# Side-chain chemistry at the interface between a minibinder and FliW

The binding site on the flagellar assembly factor FliW, here from the FCB group of bacteria, mixes aromatic and aliphatic patches with charged side chains. A binder must cover the nonpolar surface while leaving nearby charges paired or exposed to water.

Target sequence: MKIKNSQFGEIEFDDEMILSFPNGIIGFEELKKFIIVEDEECKPFRWLFSIDEPEIGFAVLEPTFVIENYYQRIGFDPQIFALFTIVTLNRDILKISVNLKAPIVIDKLKKLGKQIILDDPELEVTHQLFT

Starting minibinder, 84 residues: SVADLSPAEKKYYRILAMNGDDGELNDINVREVAKEVVRLIKEGKLPASGSARRFYEKALKVIAAAEAGEDLDENASLYVKKKQ

This is the structural model for those sequences.
């Protein structure tokens, strides 16, 4: 299967790589199927792309880069779940932020994803990555 | 839940997800921005005080492991590898 994105070009993948999001992502509830793309030049950042609308995508970062015990803090087993935070990239590095309040949760075996909103007042939507 | 968000909250999260929060909605090349950030990390040119230090140390380990062909990432099987 293939998708084409104007910034990443043509991306070929097997159907087993497809992540199902039954409720989509905030603001994109109609988009139900995604892949996570790794570009070696952009690690540790990764890219969550819609299959049905491949120009729609999100930069993501594993939350352990920011909060080491994030899985324990929000009650997810890292052997079962993979967690990602959406990154807001900016040409001004001091404006780059991560959404610690509304992470993406992926069940690794079921290939099921969702975005959740946490109640913890210390977890910010716009957490500055570089201070 | 996601369904309980107001229209204003949904718009806020949508803007953050798509194009960054700098008010430039068109033609932001997020791939080029990410590559520049990675280059600055590798060159030690980013601010590394306080809370950002942990990010740097972990990012450098991940970058070095990737350059050495290492595969300790627990979630590697989730990722589609982009061909160069």
């Amino acid at each position: 299967m293939k998708i084409k994105n104007s910034q990443f070009g043509e991306i070929e993948f097997d159907d087993e790589m497809i992540l199902s999001f039954p409720n989509g992502i905030i603001g994109f509830e109609e988009l139900k199927k995604f892949i996570i793309v790794e570009d070696e030049e952009c690690k540790p950042f990764r890219w969550l792309f819609s299959i049905d609308e491949p120009e729609i995508g999100f930069a993501v970062l594993e939350p352990t880069f920011v909060i080491e015990n994030y899985y324990q803090r929000i009650g997810f087993d890292p052997q079962i779940f993979a967690l990602f935070t959406i990154v807001t990239l900016n040409r001004d590095i001091l404006k780059i932020s991560v959404n610690l309040k509304a992470p993406i949760v992926i069940d690794k075996l079921k290939k099921l994803g969702k975005q959740i909103i946490l109640d913890d007042p210390e977890l910010e939507v716009t957490h500055q990555l570089f201070t | 839940s996601v369904a309980d968000l107001s229209p204003a909250e949904k718009k806020y999260y949508r803007i953050l997800a798509m194009n960054g929060d700098d008010g430039e909605l068109n033609d932001i090349n997020v791939r080029e921005v990410a590559k520049e950030v990675v280059r600055l990390i590798k060159e030690g040119k980013l601010p590394a005080s306080g809370s950002a230090r942990r990010f740097y140390e972990k990012a450098l380990k991940v970058i070095a492991a990737a350059e050495a062909g290492e595969d300790l990432d627990e979630n590697a099987s989730l990722y589609v590898k982009k061909k160069q």

All structures and binding changes are computed; none is measured in the laboratory. Each candidate carries mutations in the binder and is compared with the incumbent, the best design up to that point.

## 1. N75T+Y79H

The N75T+Y79H candidate is predicted to grip the target more loosely than the starting design. In the binder's C-terminal loop, N75 hydrogen-bonds to target E62 and K108, bonds that the shorter threonine does not make. H79 keeps the tyrosine's packing against target I36, E38 and R46 and adds a hydrogen bond to R46, but loses F84. Either loss could contribute, and the starting design stays.

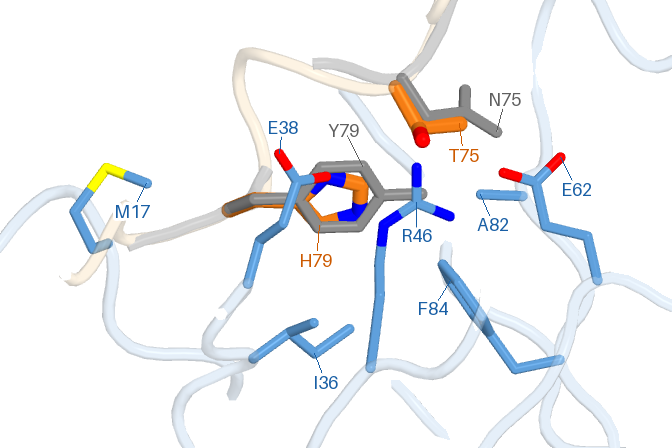
N75T+Y79H near target I36, E38, R46, E62 and F84, with old side chains in gray, new ones in orange and target residues in blue. The close-ups each come from a single predicted structure, whose polar contacts are dashed; the description keeps to bonds found in a majority of the models.

## 2. V30A

V30A appears neutral for predicted binding and is not kept. In binder helix 2, alanine preserves both the backbone hydrogen bond to target Q7 and the packing against W47, which suggests that valine's extra carbons add little.

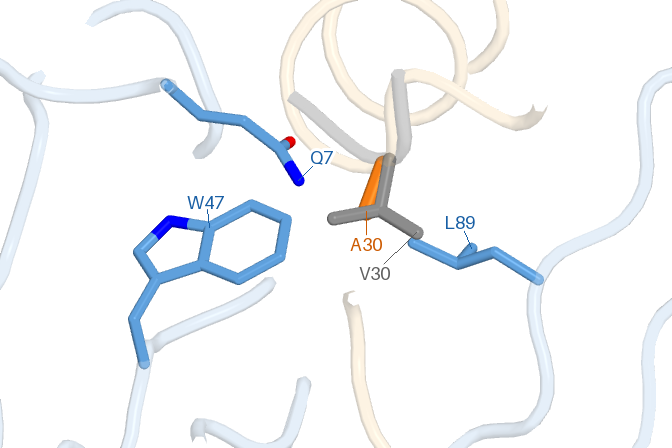
V30A with target Q7, W47 and L89.

## 3. V33I

If tested, V33I is expected to come out level with the incumbent. The longer side chain in helix 2 extends its contact from target L89 to N90 and R91, while binder L5 loses target I117. The wider coverage brings no net advantage, so valine stays.

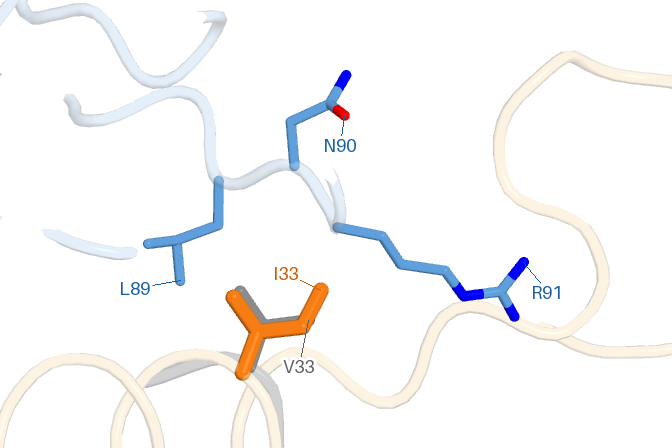
V33I beside target L89, N90 and R91.

## 4. Y79L

Y79L is modelled as binding about as well as the incumbent and is not adopted. Leucine packs against target I36, E38 and R46 but, like histidine, misses F84. Losing F84 is therefore unlikely to explain candidate 1 by itself; histidine's polarity or N75T is the likelier cause.

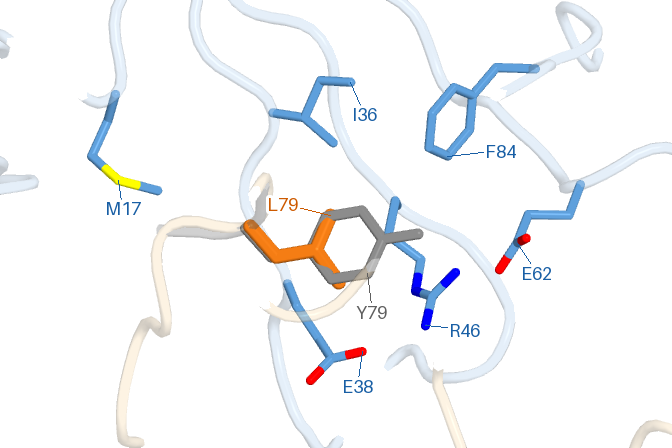
Y79L among target I36, E38, R46 and F84.

## 5. A17F

Predicted binding after A17F is essentially unchanged. In binder helix 1, alanine only grazes target G57, whereas phenylalanine packs against F58. Pairing aromatic rings is chemically reasonable, but it yields no net gain and the mutation is dropped.

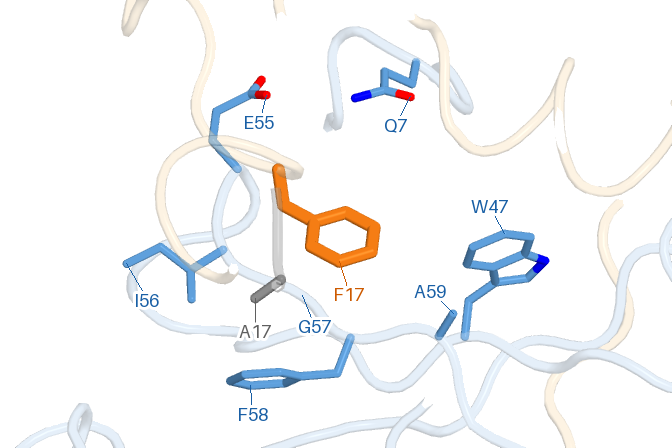
A17F near target W47, G57 and F58, with the old binder laid onto the new pose.

## 6. A17L

With A17L, the computed grip neither tightens nor loosens. Leucine also reaches target F58. Small, aliphatic and aromatic side chains thus fare alike, suggesting that this position has room to spare but contributes little. Alanine stays.

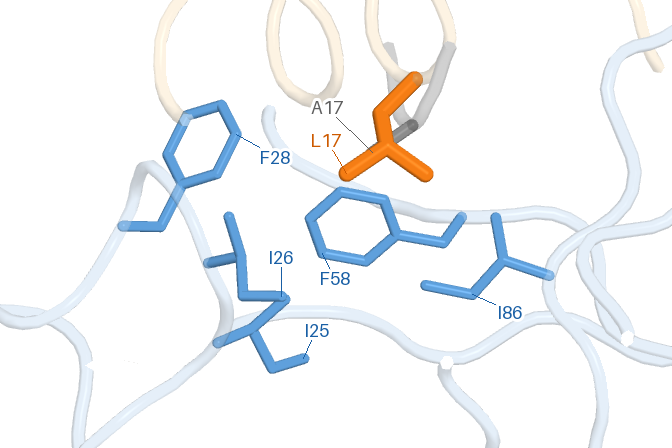
A17L with target I26, F28, F58 and I86.

## 7. I41V+K81R

I41V+K81R appears to help predicted binding and becomes the incumbent. Binder position 41, in helix 2, has no persistent target contact with either residue, and R81 repeats the lysine's packing and salt bridge with target E38, so direct contacts do not explain the gain. Elsewhere, binder V33, A34 and A52 pick up target N90, F45 and F130, respectively, while binder L46 loses I93. The helices may settle differently, but neither mutation can be credited alone.

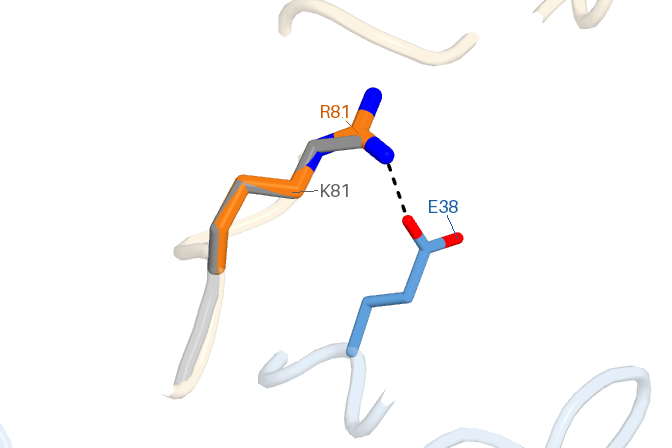
K81R beside target E38.

## 8. L5F+A52Y

L5F+A52Y is expected to fall behind the incumbent and is discarded. In the binder's N-terminal loop, F5 adds target I26 to the existing I117 contact; in helix 3, Y52 meets target F130 as alanine does. However, hydrogen bonds from binder D27, S51 and F55 to target R91, H127 and F65, respectively, disappear. The added bulk may displace neighboring segments.

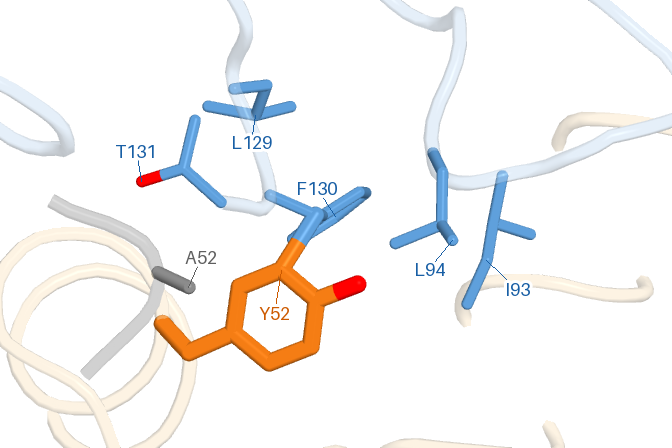
A52Y near target I93, L94, L129, F130 and T131.

## 9. L16V+N19L+R81P

L16V+N19L+R81P is predicted to be as good a binder as the incumbent and is not retained. In helix 1, V16 exchanges packing on target I86 and T88 for V125 and T126, with a backbone hydrogen bond to T88. In the following loop, L19 packs against target G57 and F58, where asparagine has only marginal contacts. Proline at 81 removes the salt bridge to target E38, which is either dispensable or offset by the new contacts.

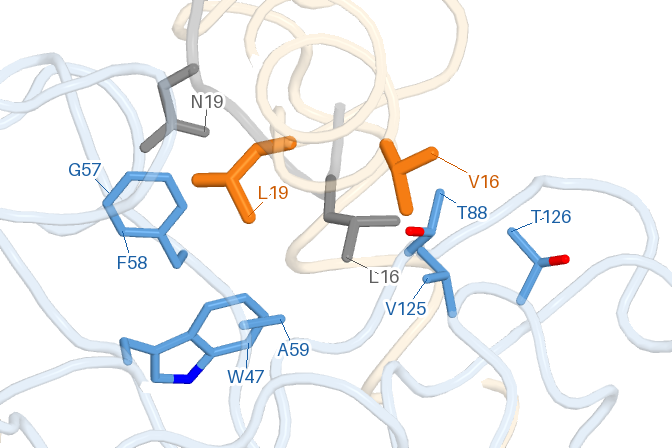
L16V and N19L near target G57, F58, T88, V125 and T126, with the old binder laid onto the new pose.

## 10. Y13S

Computed binding after Y13S is about the same. The helix 1 tyrosine packs against target I26, K101 and V125, while serine merely brushes F58 and I86. That so large a ring can go suggests that its contacts contribute little or are readily compensated. The incumbent keeps tyrosine.

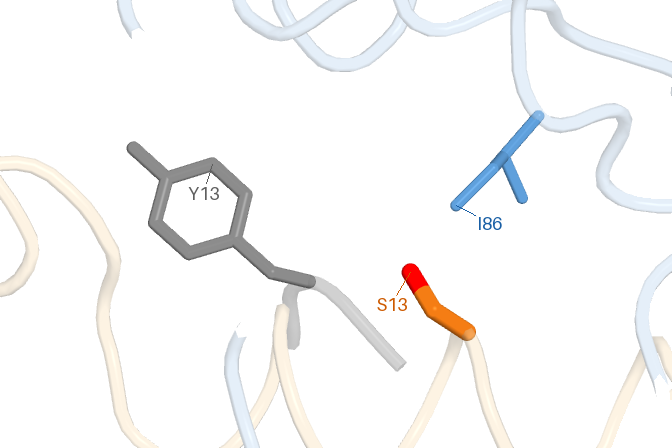
Y13S near target I86, with the old binder laid onto the new pose.

## 11. L16H+A34F+K58M

The modelled grip of L16H+A34F+K58M matches the incumbent's. In helix 2, F34 keeps target F45 and W47, loses C42 and reaches A59, V87 and L89. Meanwhile, H16 gives up target I86, and M58 in helix 3 retains target F65 but not T64. The nonpolar surface evidently accommodates a ring at 34, though any benefit may be cancelled by the losses. None is carried forward.

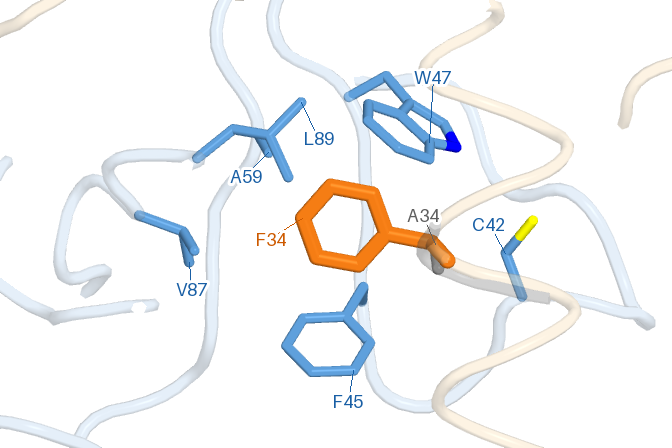
A34F among target C42, F45, W47, A59, V87 and L89.

## 12. L16G+F55L+L78I

L16G+F55L+L78I appears to hurt predicted binding and is set aside. Binder F55, in helix 3, lies against target P44, F45, L61, F65, L129 and F130 and makes a backbone hydrogen bond with F65. Leucine retains only the packing on F65, L129 and F130. Glycine at 16 loses side-chain packing and may destabilize helix 1, while I78 adds target I106. An underfilled pocket at 55 is a plausible cause, although it is not isolated.

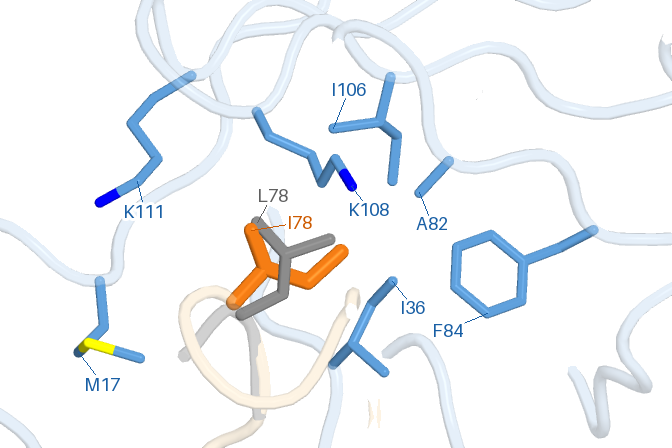
L78I near target F84, I106, K108 and K111.

## 13. F55R+S77R+L78V

If tested, F55R+S77R+L78V is expected to come out far behind the incumbent. R55 loses most of the phenylalanine's contacts and lies against target L94, F130 and T131, consistent with a charged group being unsuited to the nonpolar pocket. In the C-terminal loop, R77 remains peripheral, and V78 loses target F84 and K111. Lost packing at both 55 and 78 may contribute, and the incumbent stands.

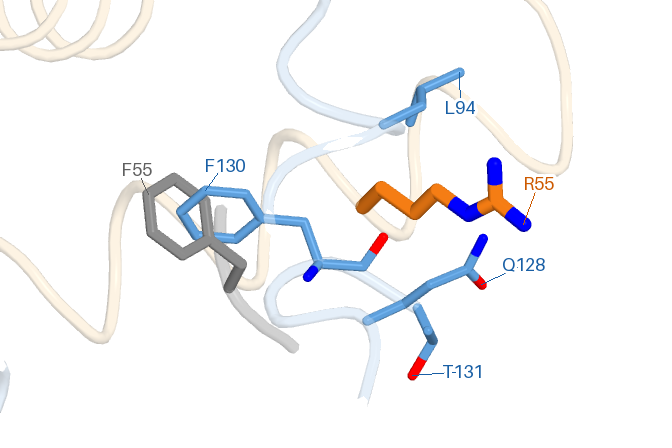
F55R near target L94, Q128, F130 and T131, with the old binder laid onto the new pose.

## 14. Y79F

Y79F is predicted to be a better binder than the incumbent and replaces it. Phenylalanine packs against the same target I36, E38, R46 and F84, so the contacts at this position do not explain the gain. Removing a hydroxyl with no evident hydrogen-bond partner may lower the cost of shedding water while preserving the ring. This fits the other variants: leucine is nonpolar but misses F84, and histidine is both smaller and polar. Elsewhere, binder L16 and N19 gain hydrogen bonds to target T88 and L89.

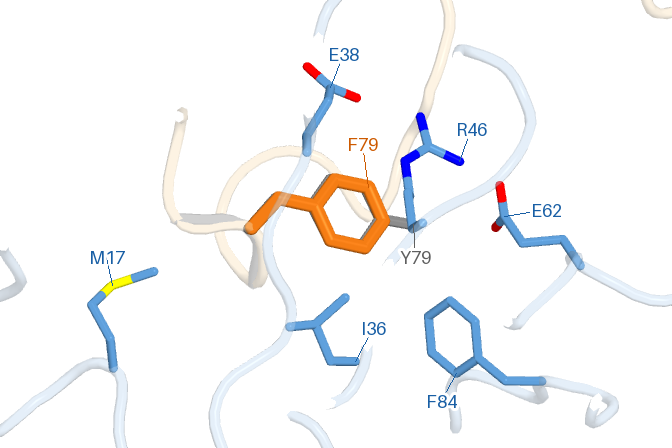
Y79F among target I36, E38, R46 and F84.

## 15. K35N+F55I

Predicted binding after K35N+F55I is sharply reduced, and both mutations are discarded. In helix 2, the short, neutral N35 loses the lysine's salt bridge to target E41 and its packing on E41 and C42. I55 retains only target F65 and L129. As with leucine, an aliphatic side chain covers less of the pocket than the ring does, but the lost ion pair may share responsibility.

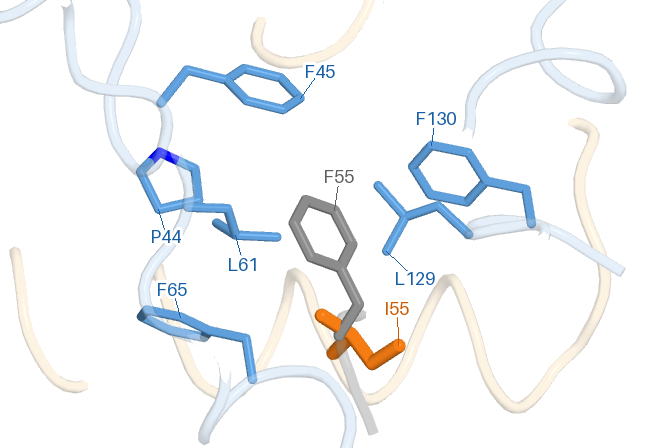
F55I with target P44, F45, L61, F65, L129 and F130.

## 16. L46M

L46M is predicted to loosen the grip, so leucine stays. Both residues pack against target F130 from the loop between helices 2 and 3, leaving no local explanation. Farther away, binder V2 loses target I116 and I117, and binder R14 loses F28, although other contacts form. The more flexible methionine may hold the loop less firmly.

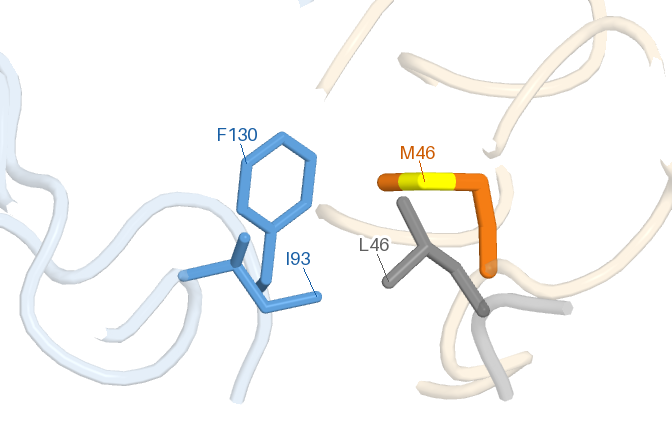
L46M beside target I93 and F130.

## 17. N26I

N26I appears to weaken predicted binding and is not kept. In the loop before helix 2, asparagine only skims target N90, and isoleucine finds no lasting partner. Binder V2 and L5 also lose target contacts. The cause is unclear, though an unburied, branched nonpolar residue may suit this loop poorly.

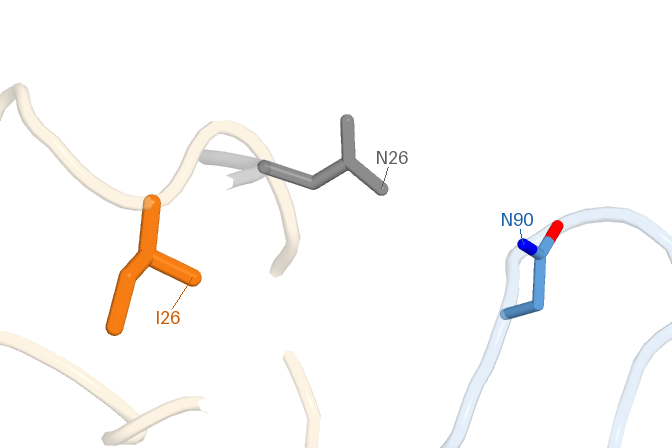
N26I near target N90.

## 18. G50P+R54L+K82Y

G50P+R54L+K82Y is expected to come out ahead of the incumbent and is adopted. In helix 3, L54 packs against target F65, V66, I67 and E68, whereas arginine only grazes F65 and V66. Y82 preserves the lysine's contacts with target F8 and D39 and its backbone pairing with E38, adding packing on I11 and V37 and a hydrogen bond to the F8 backbone. P50 makes no steady target contact but may stiffen the start of helix 3. Better coverage of nonpolar surface plausibly explains the gain, though the individual contributions are unresolved.

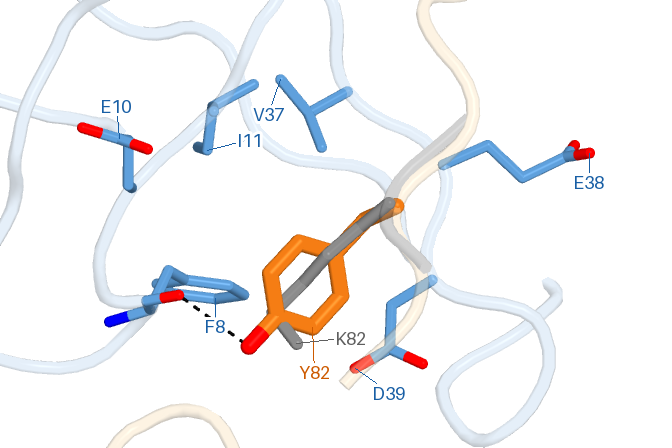
K82Y among target F8, I11, V37, E38 and D39.

## The final design and what FliW asks of a binder

The best design overall is candidate 18, which carries I41V+G50P+R54L+Y79F+K81R+K82Y. It is predicted to bind far better than the starting design, and its modelled interface is a confident one.

Final sequence: SVADLSPAEKKYYRILAMNGDDGELNDINVREVAKEVVRLVKEGKLPASPSARLFYEKALKVIAAAEAGEDLDENASLFVRYKQ

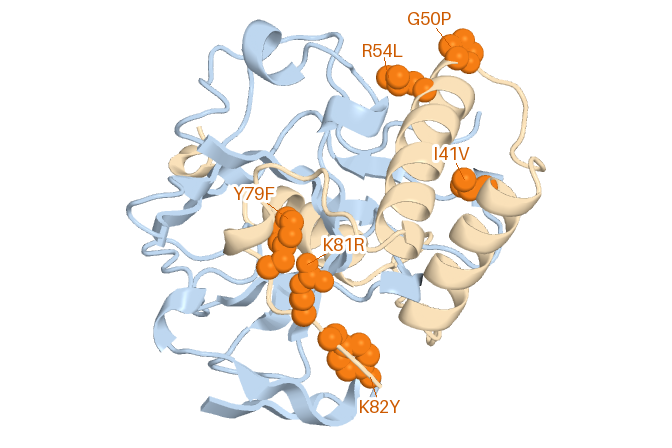
The final complex, with the target in pale blue, the binder in pale orange and side chains that differ from the start as orange spheres.

The predictions favor nonpolar coverage in two regions. In helix 3, binder F55 fills the pocket that includes target P44, F45, L61, F65, L129 and F130, with L54 alongside and L46 against F130. Every candidate that replaces F55 is predicted to bind worse, although each also carries other mutations. In the C-terminal loop, binder V80 and Y82 pair their backbones with the target around I36 and E38. Here the predictions favor phenylalanine at 79, the only gain traced to a single mutation, and, as part of a combination, tyrosine at 82.

Around these regions, the favored designs keep binder R31 and K35 against the acidic target D39 and E41, and N75 hydrogen-bonded to target K108. Binder positions 13, 17, 30 and 33 tolerate the changes tried without predicted benefit, so an added contact need not mean tighter binding. The predictions argue against methionine at 46 and isoleucine at 26 and, less directly, against smaller or charged residues at 55, loss of the charge at 35, and added bulk at 5 and 52 together.